Researcher: The target is the pullulanase secretion protein PulS from Enterobacterales: MRGLMLLTAVVPLMLVGCQQATTPVTPLTQASQAHQIASLIAGTRYLKNQCAYPGLPADGQIELAAYKAADRRGWQLTSGVAERSEQLYQQLLHDATPQAIQCQEFRQLLQPFITTLPKA

The starting nanobody, numbered sequentially along its chain, is: QLQLVESGGGLVQAGGSMRLSCAASGTFDILSMGWHRQAPGKQRELVARIVLMFTKYDDSVKGRFTISRDNTKNTVYLQMNSLKVEDTAVYYCAAHASPPSNPYYVHVYWGQGTQVTVSS

The two are predicted to dock like this:
């Protein structure tokens, strides 16, 4: 609370170089928050296992990093995020989108999350 | 069978705005939804899609078009601003989704298309 105020904290607002709400005014539901976190896990696992993306850690560390991202946003996730992430991962494995296309897109879109991961 | 119903197309002046909607019927678990377009004499091309809550745009529409999804209605929207004559095309909704009976298999479904015509 204290030091954050002195840093002109991007904090409660925030999030980052913009006005307070920063995103669409409609509050993100807990279901949508859980889906976003499950999506980070599933997409990163896809990069690791299907795209041979180097240096990604074990699944448990990917999950922990995703949960920390939720915590930093003040999100309180519903139960079942791990189960939802596995369902999304299996859908990705069976999706008709060519693997090369999916890998190219996820490599770009997941960079902000990947940079928060420990190196394998 | 998942049915996709597009609405919102029509005629608009260059520089104007238009919003397309695509509603998915049924209890399918939708992995991704998006929009493609096909101009006369050209191949169908991706305009925008949402996969795992990530958005991807074709470079020609970045900053002008915004895709969004209302999960409570299984509906995806394409807000098109600063329209150009080059945006004239038939716009098709696409969904990659799993039926309830087979939640891990993903099929691709297409809407019938809606005409967007931008006049100078």
């Amino acid at each position: 609370m204290r030091g954050l105020m002195l840093l002109t904290a991007v904090v409660p607002l925030m999030l980052v170089g913009c006005q307070q709400a920063t995103t669409p005014v409609t509050p993100l539901t807990q279901a949508s928050q859980a889906h976003q976190i499950a999506s980070l896990i599933a997409g990163t696992r896809y990069l690791k296992n299907q795209c041979a993306y180097p240096g990604l850690p074990a699944d448990g560390q990917i999950e922990l990093a995703a949960y920390k991202a939720a915590d930093r946003r003040g999100w309180q996730l519903t139960s079942g995020v791990a189960e939802r992430s596995e369902q999304l991962y299996q859908q990705l494995l069976h999706d008709a989108t060519p693997q090369a296309i999916q890998c190219q897109e996820f490599r770009q879109l997941l960079q902000p999350f990947i940079t928060t991961l420990p190196k394998a | 069978q998942l049915q996709l119903v597009e609405s919102g197309g029509g005629l608009v002046q260059a520089g104007g705005s238009m919003r397309l909607s695509c509603a998915a019927s049924g209890t399918f678990d939708i992995l991704s939804m998006g929009w493609h377009r096909q101009a006369p004499g050209k191949q169908r091309e991706l305009v925008a899609r949402i996969v795992l809550m990530f958005t991807k745009y074709d470079d020609s529409v970045k900053g002008r078009f915004t895709i969004s999804r209302d999960n409570t209605k299984n509906t995806v929207y394409l807000q098109m601003n600063s329209l150009k004559v080059e945006d004239t095309a038939v716009y098709y909704c696409a969904a990659h989704a799993s039926p309830p009976s087979n939640p891990y298999y993903v099929h691709v479904y297409w809407g019938q298309g809606t005409q967007v015509t931008v006049s100078s």

Modeller: All the structures and outcomes here are computed predictions, not experimental measurements.

Researcher: The first change to the binder is Val51 to Ile in CDR2, where valine rests against target Phe106. What happens?

Modeller: The modelled interaction gets stronger, and this becomes the running best. Ile51 lightly brushes target Leu92, Gln102 and Phe106. Binder Leu52 gains a backbone hydrogen bond to target His35, although Asp29 loses one to target Gln91. The extra methyl group may help by adjusting how the loop sits.

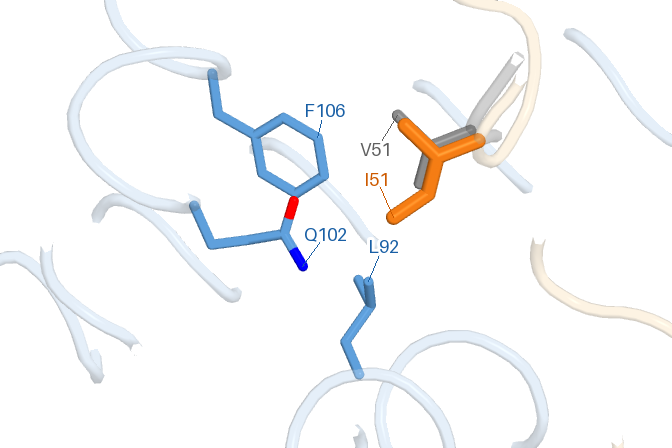
Val51 to Ile, with the old side chain gray, the new one orange, and target Leu92, Gln102 and Phe106 blue. The close-ups each come from a single predicted structure, whose polar contacts are dashed; a bond that most other predictions lack is treated as absent in the text.

Researcher: In CDR1, Leu31 lies against target Gln91, Leu92 and Asp95, while CDR2's Lys56 meets target Glu105. What about Leu31 to Asp with Lys56 to Pro?

Modeller: Predicted affinity decreases sharply, and no reliable binding pose emerges. Aspartate may repel target Asp95, and proline may strain the backbone, but their effects cannot be separated.

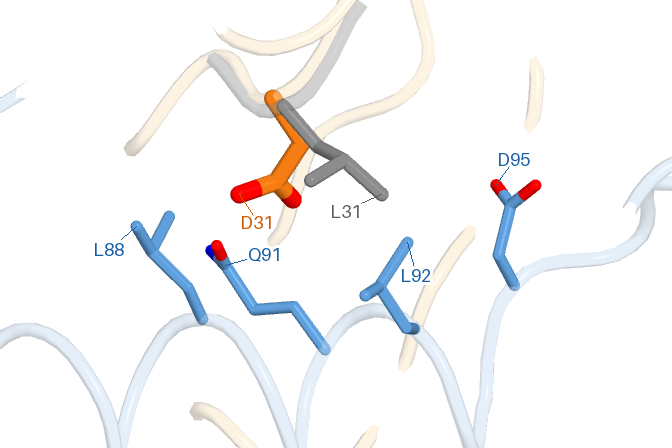
Leu31 to Asp, overlaid on the earlier pose beside target Gln91, Leu92 and Asp95.

Researcher: In CDR3, Pro103 grazes target Gln87 and Gln91, and Tyr104 contacts target Gln90 with a backbone hydrogen bond to His94. How do Pro103 to Tyr and Tyr104 to Arg fare?

Modeller: The modelled interface improves, so both join the running best. Tyr103 lies against target Gln87 and Gln91, with a backbone-to-backbone hydrogen bond to the latter, and Arg104 leans on target His94. The aromatic ring plausibly covers the glutamines better than proline does, though either change could be responsible.

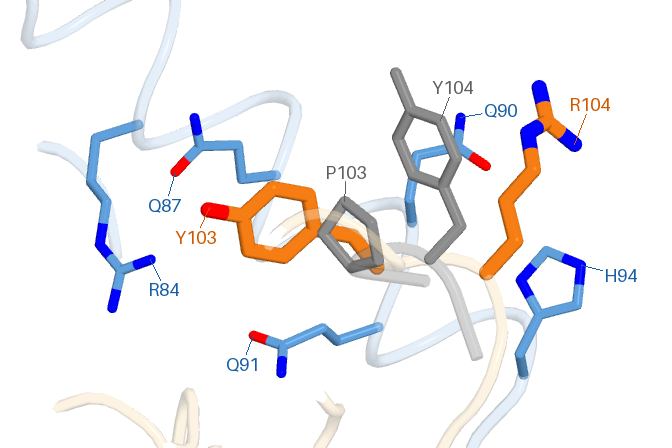
Pro103 to Tyr and Tyr104 to Arg, with target Gln87, Gln90, Gln91 and His94.

Researcher: Next are Asp29 to Val and Leu31 to Gln in CDR1. Asp29 again has its backbone hydrogen bond to target Gln91, which Leu31 also touches.

Modeller: The modelled interaction gets much weaker, with no dependable placement of the binder. Polar glutamine may be a poor partner for target Leu92, and losing the aspartate could also matter.

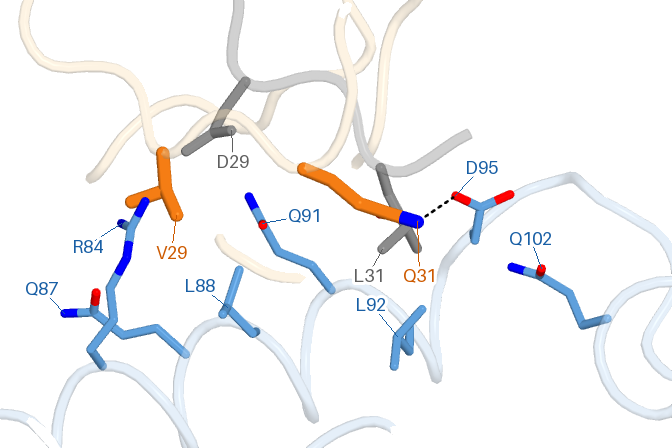
Leu31 to Gln and Asp29 to Val, near target Arg84, Gln91, Leu92 and Asp95.

Researcher: What about Asp29 to Tyr with CDR3's Ser98 to Leu, Arg104 to Asn and Val106 to Leu? Asp29 and Ser98 hydrogen-bond to target Gln91, Arg104 meets target His94, and Val106 touches both of those and target Asp95.

Modeller: There is a large decrease in predicted affinity, and the pose is uncertain. Leucine cannot replace serine's hydroxyl, and larger side chains may crowd the target helix, but no change is isolated.

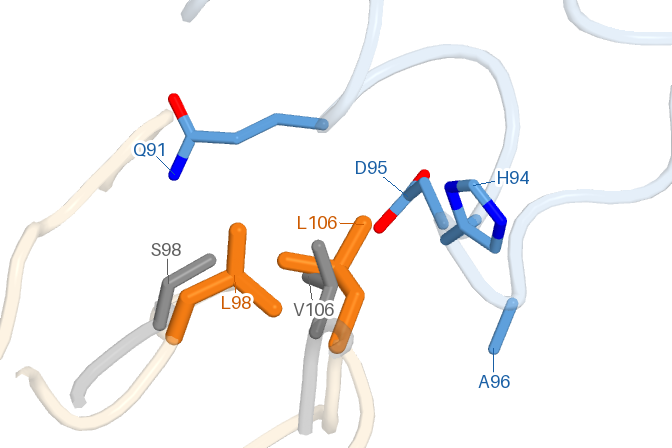
Val106 to Leu and Ser98 to Leu, placed on the earlier pose by target Gln91, His94 and Asp95.

Researcher: This round combines Asp29 to Trp, Leu31 to Ser, Phe54 to Val and Arg104 to Tyr. CDR2's Phe54 sits against target Leu109 and Leu110, while the others contact the target stretch from Gln91 to Asp95.

Modeller: The modelled interface deteriorates severely, leaving no trustworthy pose. Shrinking both Leu31 and Phe54 probably removes useful hydrophobic surface, although the other changes may contribute.

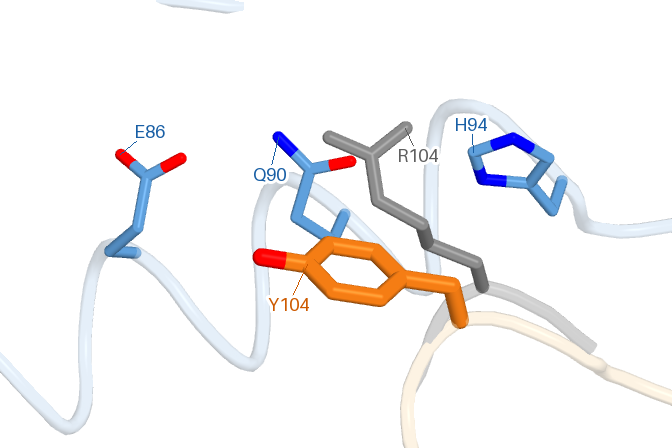
Arg104 to Tyr, overlaid on the earlier pose near target Glu86, Gln90 and His94.

Researcher: And Phe54 to His alone, at that contact with target Leu109 and Leu110?

Modeller: Predicted affinity decreases steeply, and the binder has no clear placement. Histidine keeps a ring but is smaller and more polar, which suggests that these leucines need a hydrophobic partner.

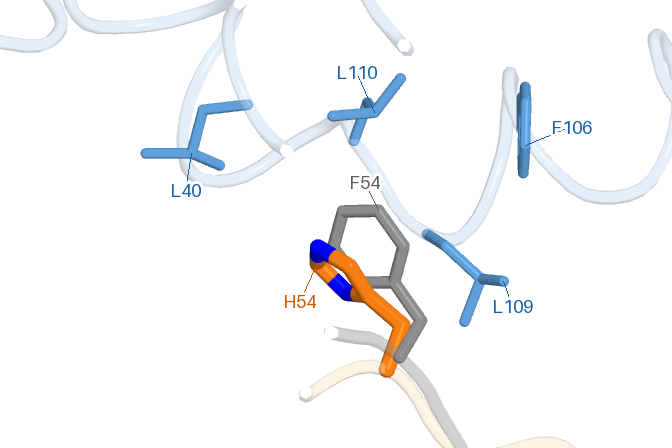
Phe54 to His, set on the earlier pose among target Leu40, Phe106, Leu109 and Leu110.

Researcher: Now come Asp29 to Gly, Leu31 to Glu, Leu52 to Ile and Arg104 to Ile. Leu52 nestles among target Ser39, Leu88, Leu92 and Phe106, and the others line the target from Gln91 to Asp95.

Modeller: The modelled interaction gets far weaker, without a convincing pose. Glutamate would bring negative charge near target Asp95, and isoleucine's earlier branch may not fit Leu52's space. Neither explanation is tested separately.

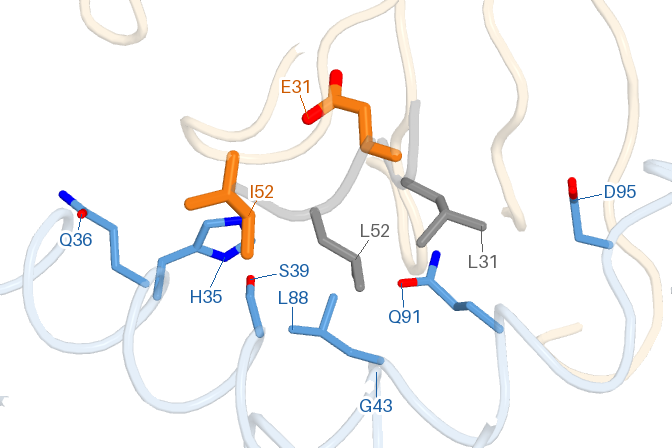
Leu52 to Ile and Leu31 to Glu, superimposed on the earlier pose with target Ser39, Leu88, Gln91 and Asp95.

Researcher: In CDR3, Val106 contacts target Gln91, His94 and Asp95, while Val108 just reaches target Ala96. What follows from Val106 to Lys and Val108 to Tyr?

Modeller: Predicted affinity decreases greatly, and no pose is well supported. Although lysine could in principle pair with target Asp95, one or both larger side chains may simply lack room.

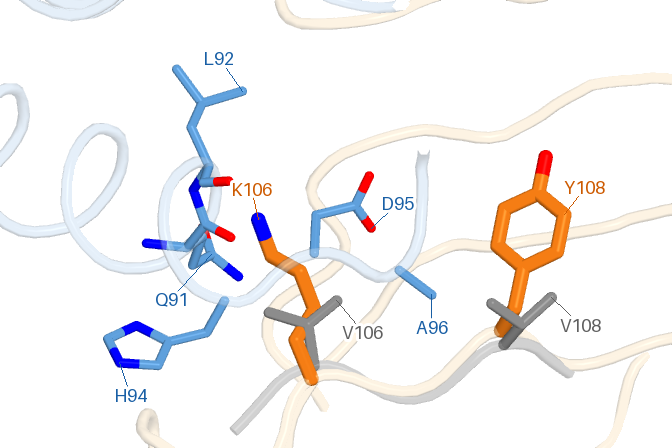
Val106 to Lys and Val108 to Tyr, overlaid on the earlier pose by target His94, Asp95 and Ala96.

Researcher: Consider Phe28 to His, Leu31 to Ile, Tyr103 to Pro and Arg104 to Lys. CDR1's Phe28 has no lasting target contact. Leu31 touches target Gln91, Leu92 and Asp95, Tyr103 covers target Gln87 and Gln91, and Arg104 meets target His94.

Modeller: The modelled interface deteriorates. Ile31 misses target Leu92, and Pro103 only skims the glutamines. Lys104 contacts target Gln90 and makes a backbone hydrogen bond to His94, while binder His28 stays uninvolved. Thinner packing at 31 and 103 is a plausible cause.

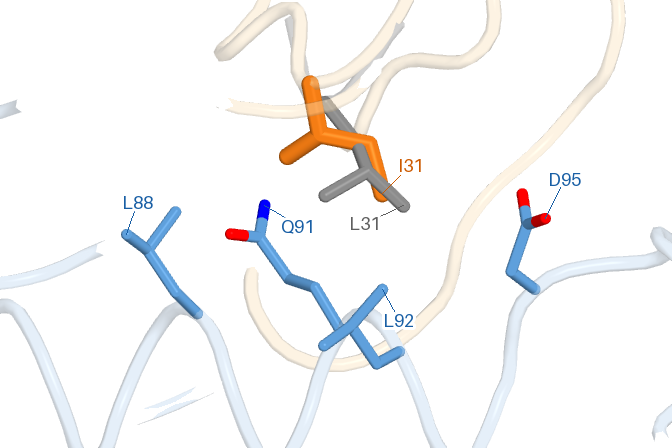
Leu31 to Ile, with target Leu88, Gln91, Leu92 and Asp95.

Researcher: What does Leu31 to Thr do by itself, where leucine spans target Gln91, Leu92 and Asp95?

Modeller: It makes the modelled interaction much weaker. Threonine retains only Gln91 among those partners, and binder Leu52 loses its packing against target Phe106. Leucine's nonpolar reach appears to support both its own contacts and those of CDR2.

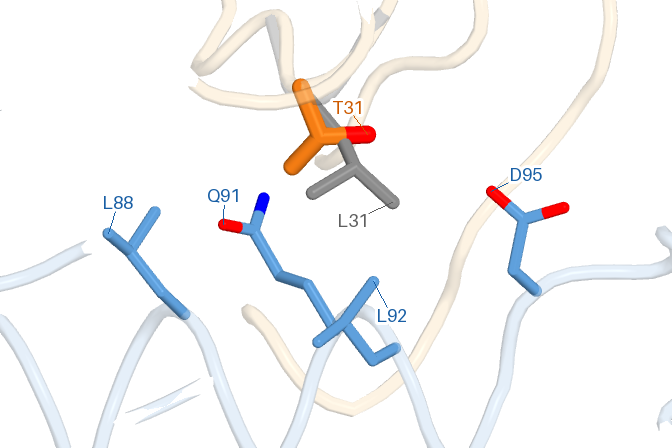
Leu31 to Thr, beside target Leu88, Gln91, Leu92 and Asp95.

Researcher: His96 in CDR3 presses against target Asp95 and hydrogen-bonds to it. How about His96 to Phe?

Modeller: Predicted affinity decreases sharply, with the pose left unresolved. Phenylalanine's ring cannot donate that hydrogen bond, so it probably leaves the carboxylate facing a nonpolar surface.

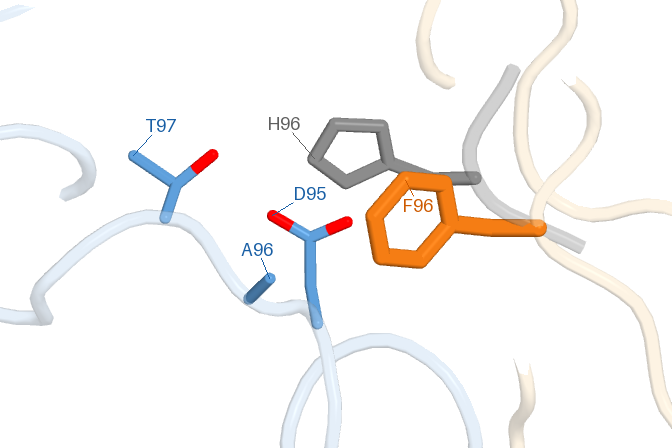
His96 to Phe, near target Asp95, Ala96 and Thr97.

Researcher: Next are Leu52 to Ser and Met53 to Ser in CDR2. Leu52 contacts target Ser39, Leu88, Leu92 and Phe106, and Met53 lies along target Gln36, Ser39 and Leu40.

Modeller: The modelled interface deteriorates greatly, and no credible pose remains. A small polar serine at 52 would probably leave the hydrophobic cluster unfilled, though position 53 may share the blame.

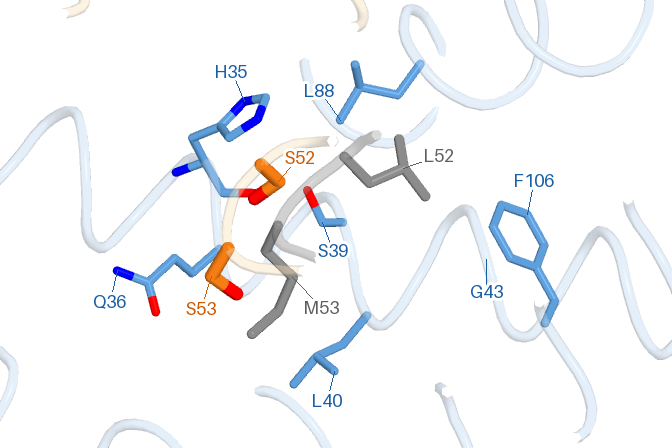
Leu52 to Ser and Met53 to Ser, placed on the earlier pose with target Gln36, Ser39, Leu88 and Phe106.

Researcher: In the running best, Lys56 only grazes target Glu105. What does Lys56 to Gly do?

Modeller: Predicted affinity is essentially unchanged, and the change is not kept. The binder adopts a different pose, with Gly56 brushing target Gln111 and Pro112, so this does not show that lysine is dispensable in the earlier arrangement.

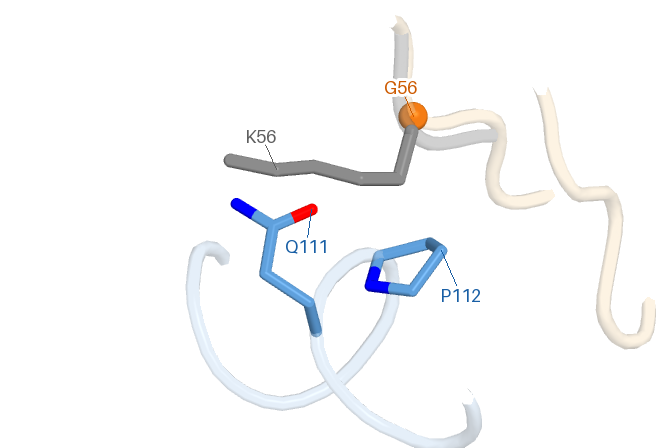
Lys56 to Gly, with the old binder overlaid on the new pose near target Gln111 and Pro112.

Researcher: What about Phe54 to Tyr with Tyr103 to Phe? The former rests on target Leu109 and Leu110, the latter on target Gln87 and Gln91.

Modeller: The modelled interaction gets far weaker, and the binder sits differently. Tyr54 now meets target Ala69, Pro112, Phe113 and Thr116, while Phe103 skims target Arg84, Leu88 and Gln91. A hydroxyl may be unwelcome by the leucines, but removing one at 103 could also count.

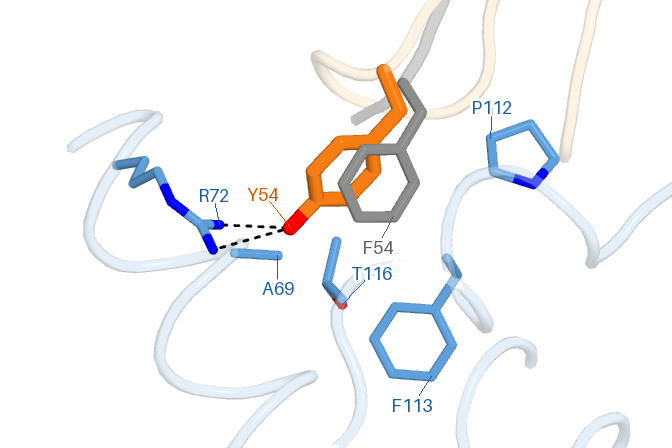
Phe54 to Tyr, with the old binder overlaid on the new pose by target Ala69, Pro112, Phe113 and Thr116.

Researcher: Returning to the histidine that hydrogen-bonds to target Asp95, how does His96 to Lys fare?

Modeller: Predicted affinity decreases. Lys96 forms a salt bridge with target Asp95 and a hydrogen bond to Thr97. However, binder Arg49 loses its hydrogen bond to target Gln102, and Tyr103 loses its backbone bond to target Gln91. Those losses may outweigh the attractive local chemistry.

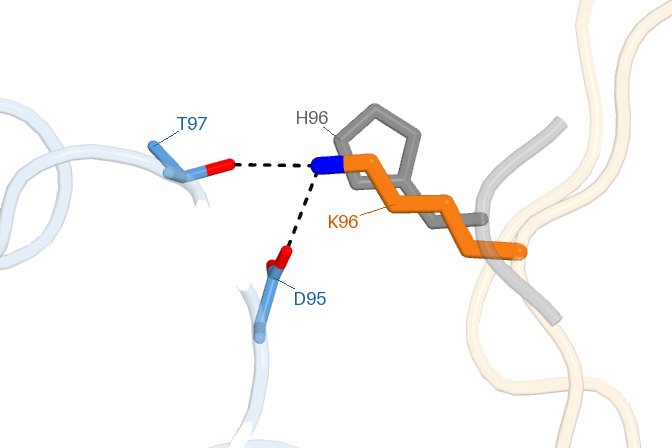
His96 to Lys, with target Asp95 and Thr97.

Researcher: And Leu31 to Ile with His96 to Gly? Both existing residues touch target Asp95, and Leu31 also meets target Gln91 and Leu92.

Modeller: The modelled interface deteriorates severely, and the pose shifts. Ile31 keeps target Gln91 and Leu92, but Gly96 makes no consistent contact. Neither now engages target Asp95, which may explain the loss.

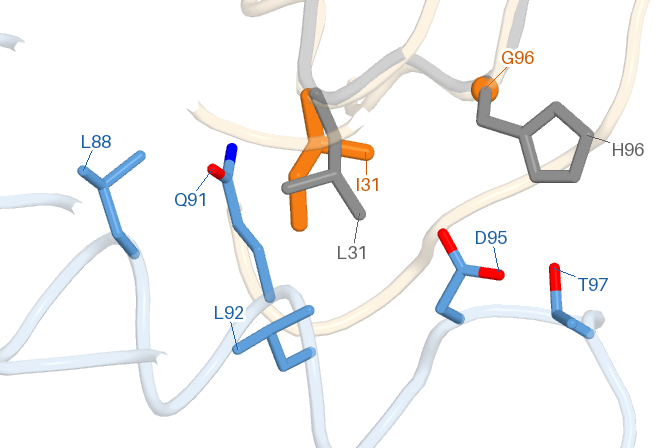
Leu31 to Ile and His96 to Gly, near target Gln91, Leu92, Asp95 and Thr97.

Researcher: This round brings Met33 to Ile, Met53 to Ala, His96 to Lys and Val108 to Ser. CDR1's Met33 has no persistent target contact, Met53 lies along target Gln36, Ser39 and Leu40, His96 bonds to target Asp95, and Val108 grazes target Ala96.

Modeller: Predicted affinity increases, and all four enter the running best. Ala53 tucks against target His35 and Gln36, with a backbone hydrogen bond to Ser39. Lys96 again pairs with target Asp95 and Thr97, while Ile33 and Ser108 make no stable target contact. Binder Phe54 gains target Ser39 and Leu40, and Lys56 hydrogen-bonds to target Gln108.

The smaller alanine may let CDR2 settle closer. Since Lys96 alone is unfavorable, the gain seems to depend on its companions, but none can be singled out.

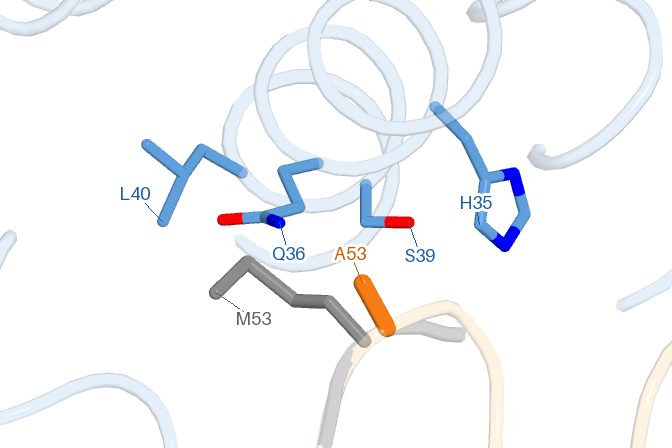
Met53 to Ala, with target His35, Gln36, Ser39 and Leu40.

Researcher: Which design is best overall?

Modeller: That one, with a modelled interaction far stronger than at the start. It carries Ile33, Ile51, Ala53, Lys96, Tyr103, Arg104 and Ser108: QLQLVESGGGLVQAGGSMRLSCAASGTFDILSIGWHRQAPGKQRELVARIILAFTKYDDSVKGRFTISRDNTKNTVYLQMNSLKVEDTAVYYCAAKASPPSNYRYVHSYWGQGTQVTVSS

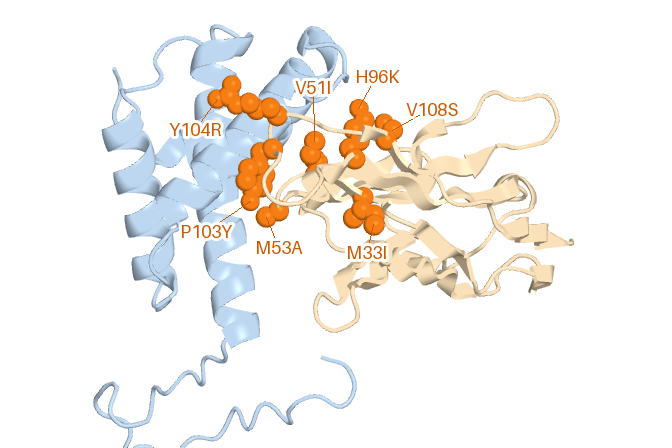
The final complex, with the target pale blue, the binder pale orange and side chains that differ from the start as orange spheres.

Researcher: So what does this target want from a binder?

Modeller: The predictions favor a hydrophobic core on the binder: leucine at 31 reaching target Leu92, leucine at 52 among target Leu88, Leu92 and Phe106, and phenylalanine at 54 against target Leu40, Leu109 and Leu110. Single changes support Leu31, Phe54 and the neighboring Ile51, whereas the evidence for Leu52 and a small Ala53 comes only from combinations.

Around that core, they favor a hydrogen-bond donor at 96 for target Asp95, either histidine or, in suitable company, lysine. The best model also pairs Arg49 with target Glu105, and lines the target from Gln87 to Asp95 with binder Asp29, Ser98, Tyr103, Arg104 and a compact Val106.

They disfavor shorter or polar side chains at 31, a polar ring at 54 and a nonpolar ring at 96. Less certainly, they also argue against replacing Leu52 or enlarging Val106.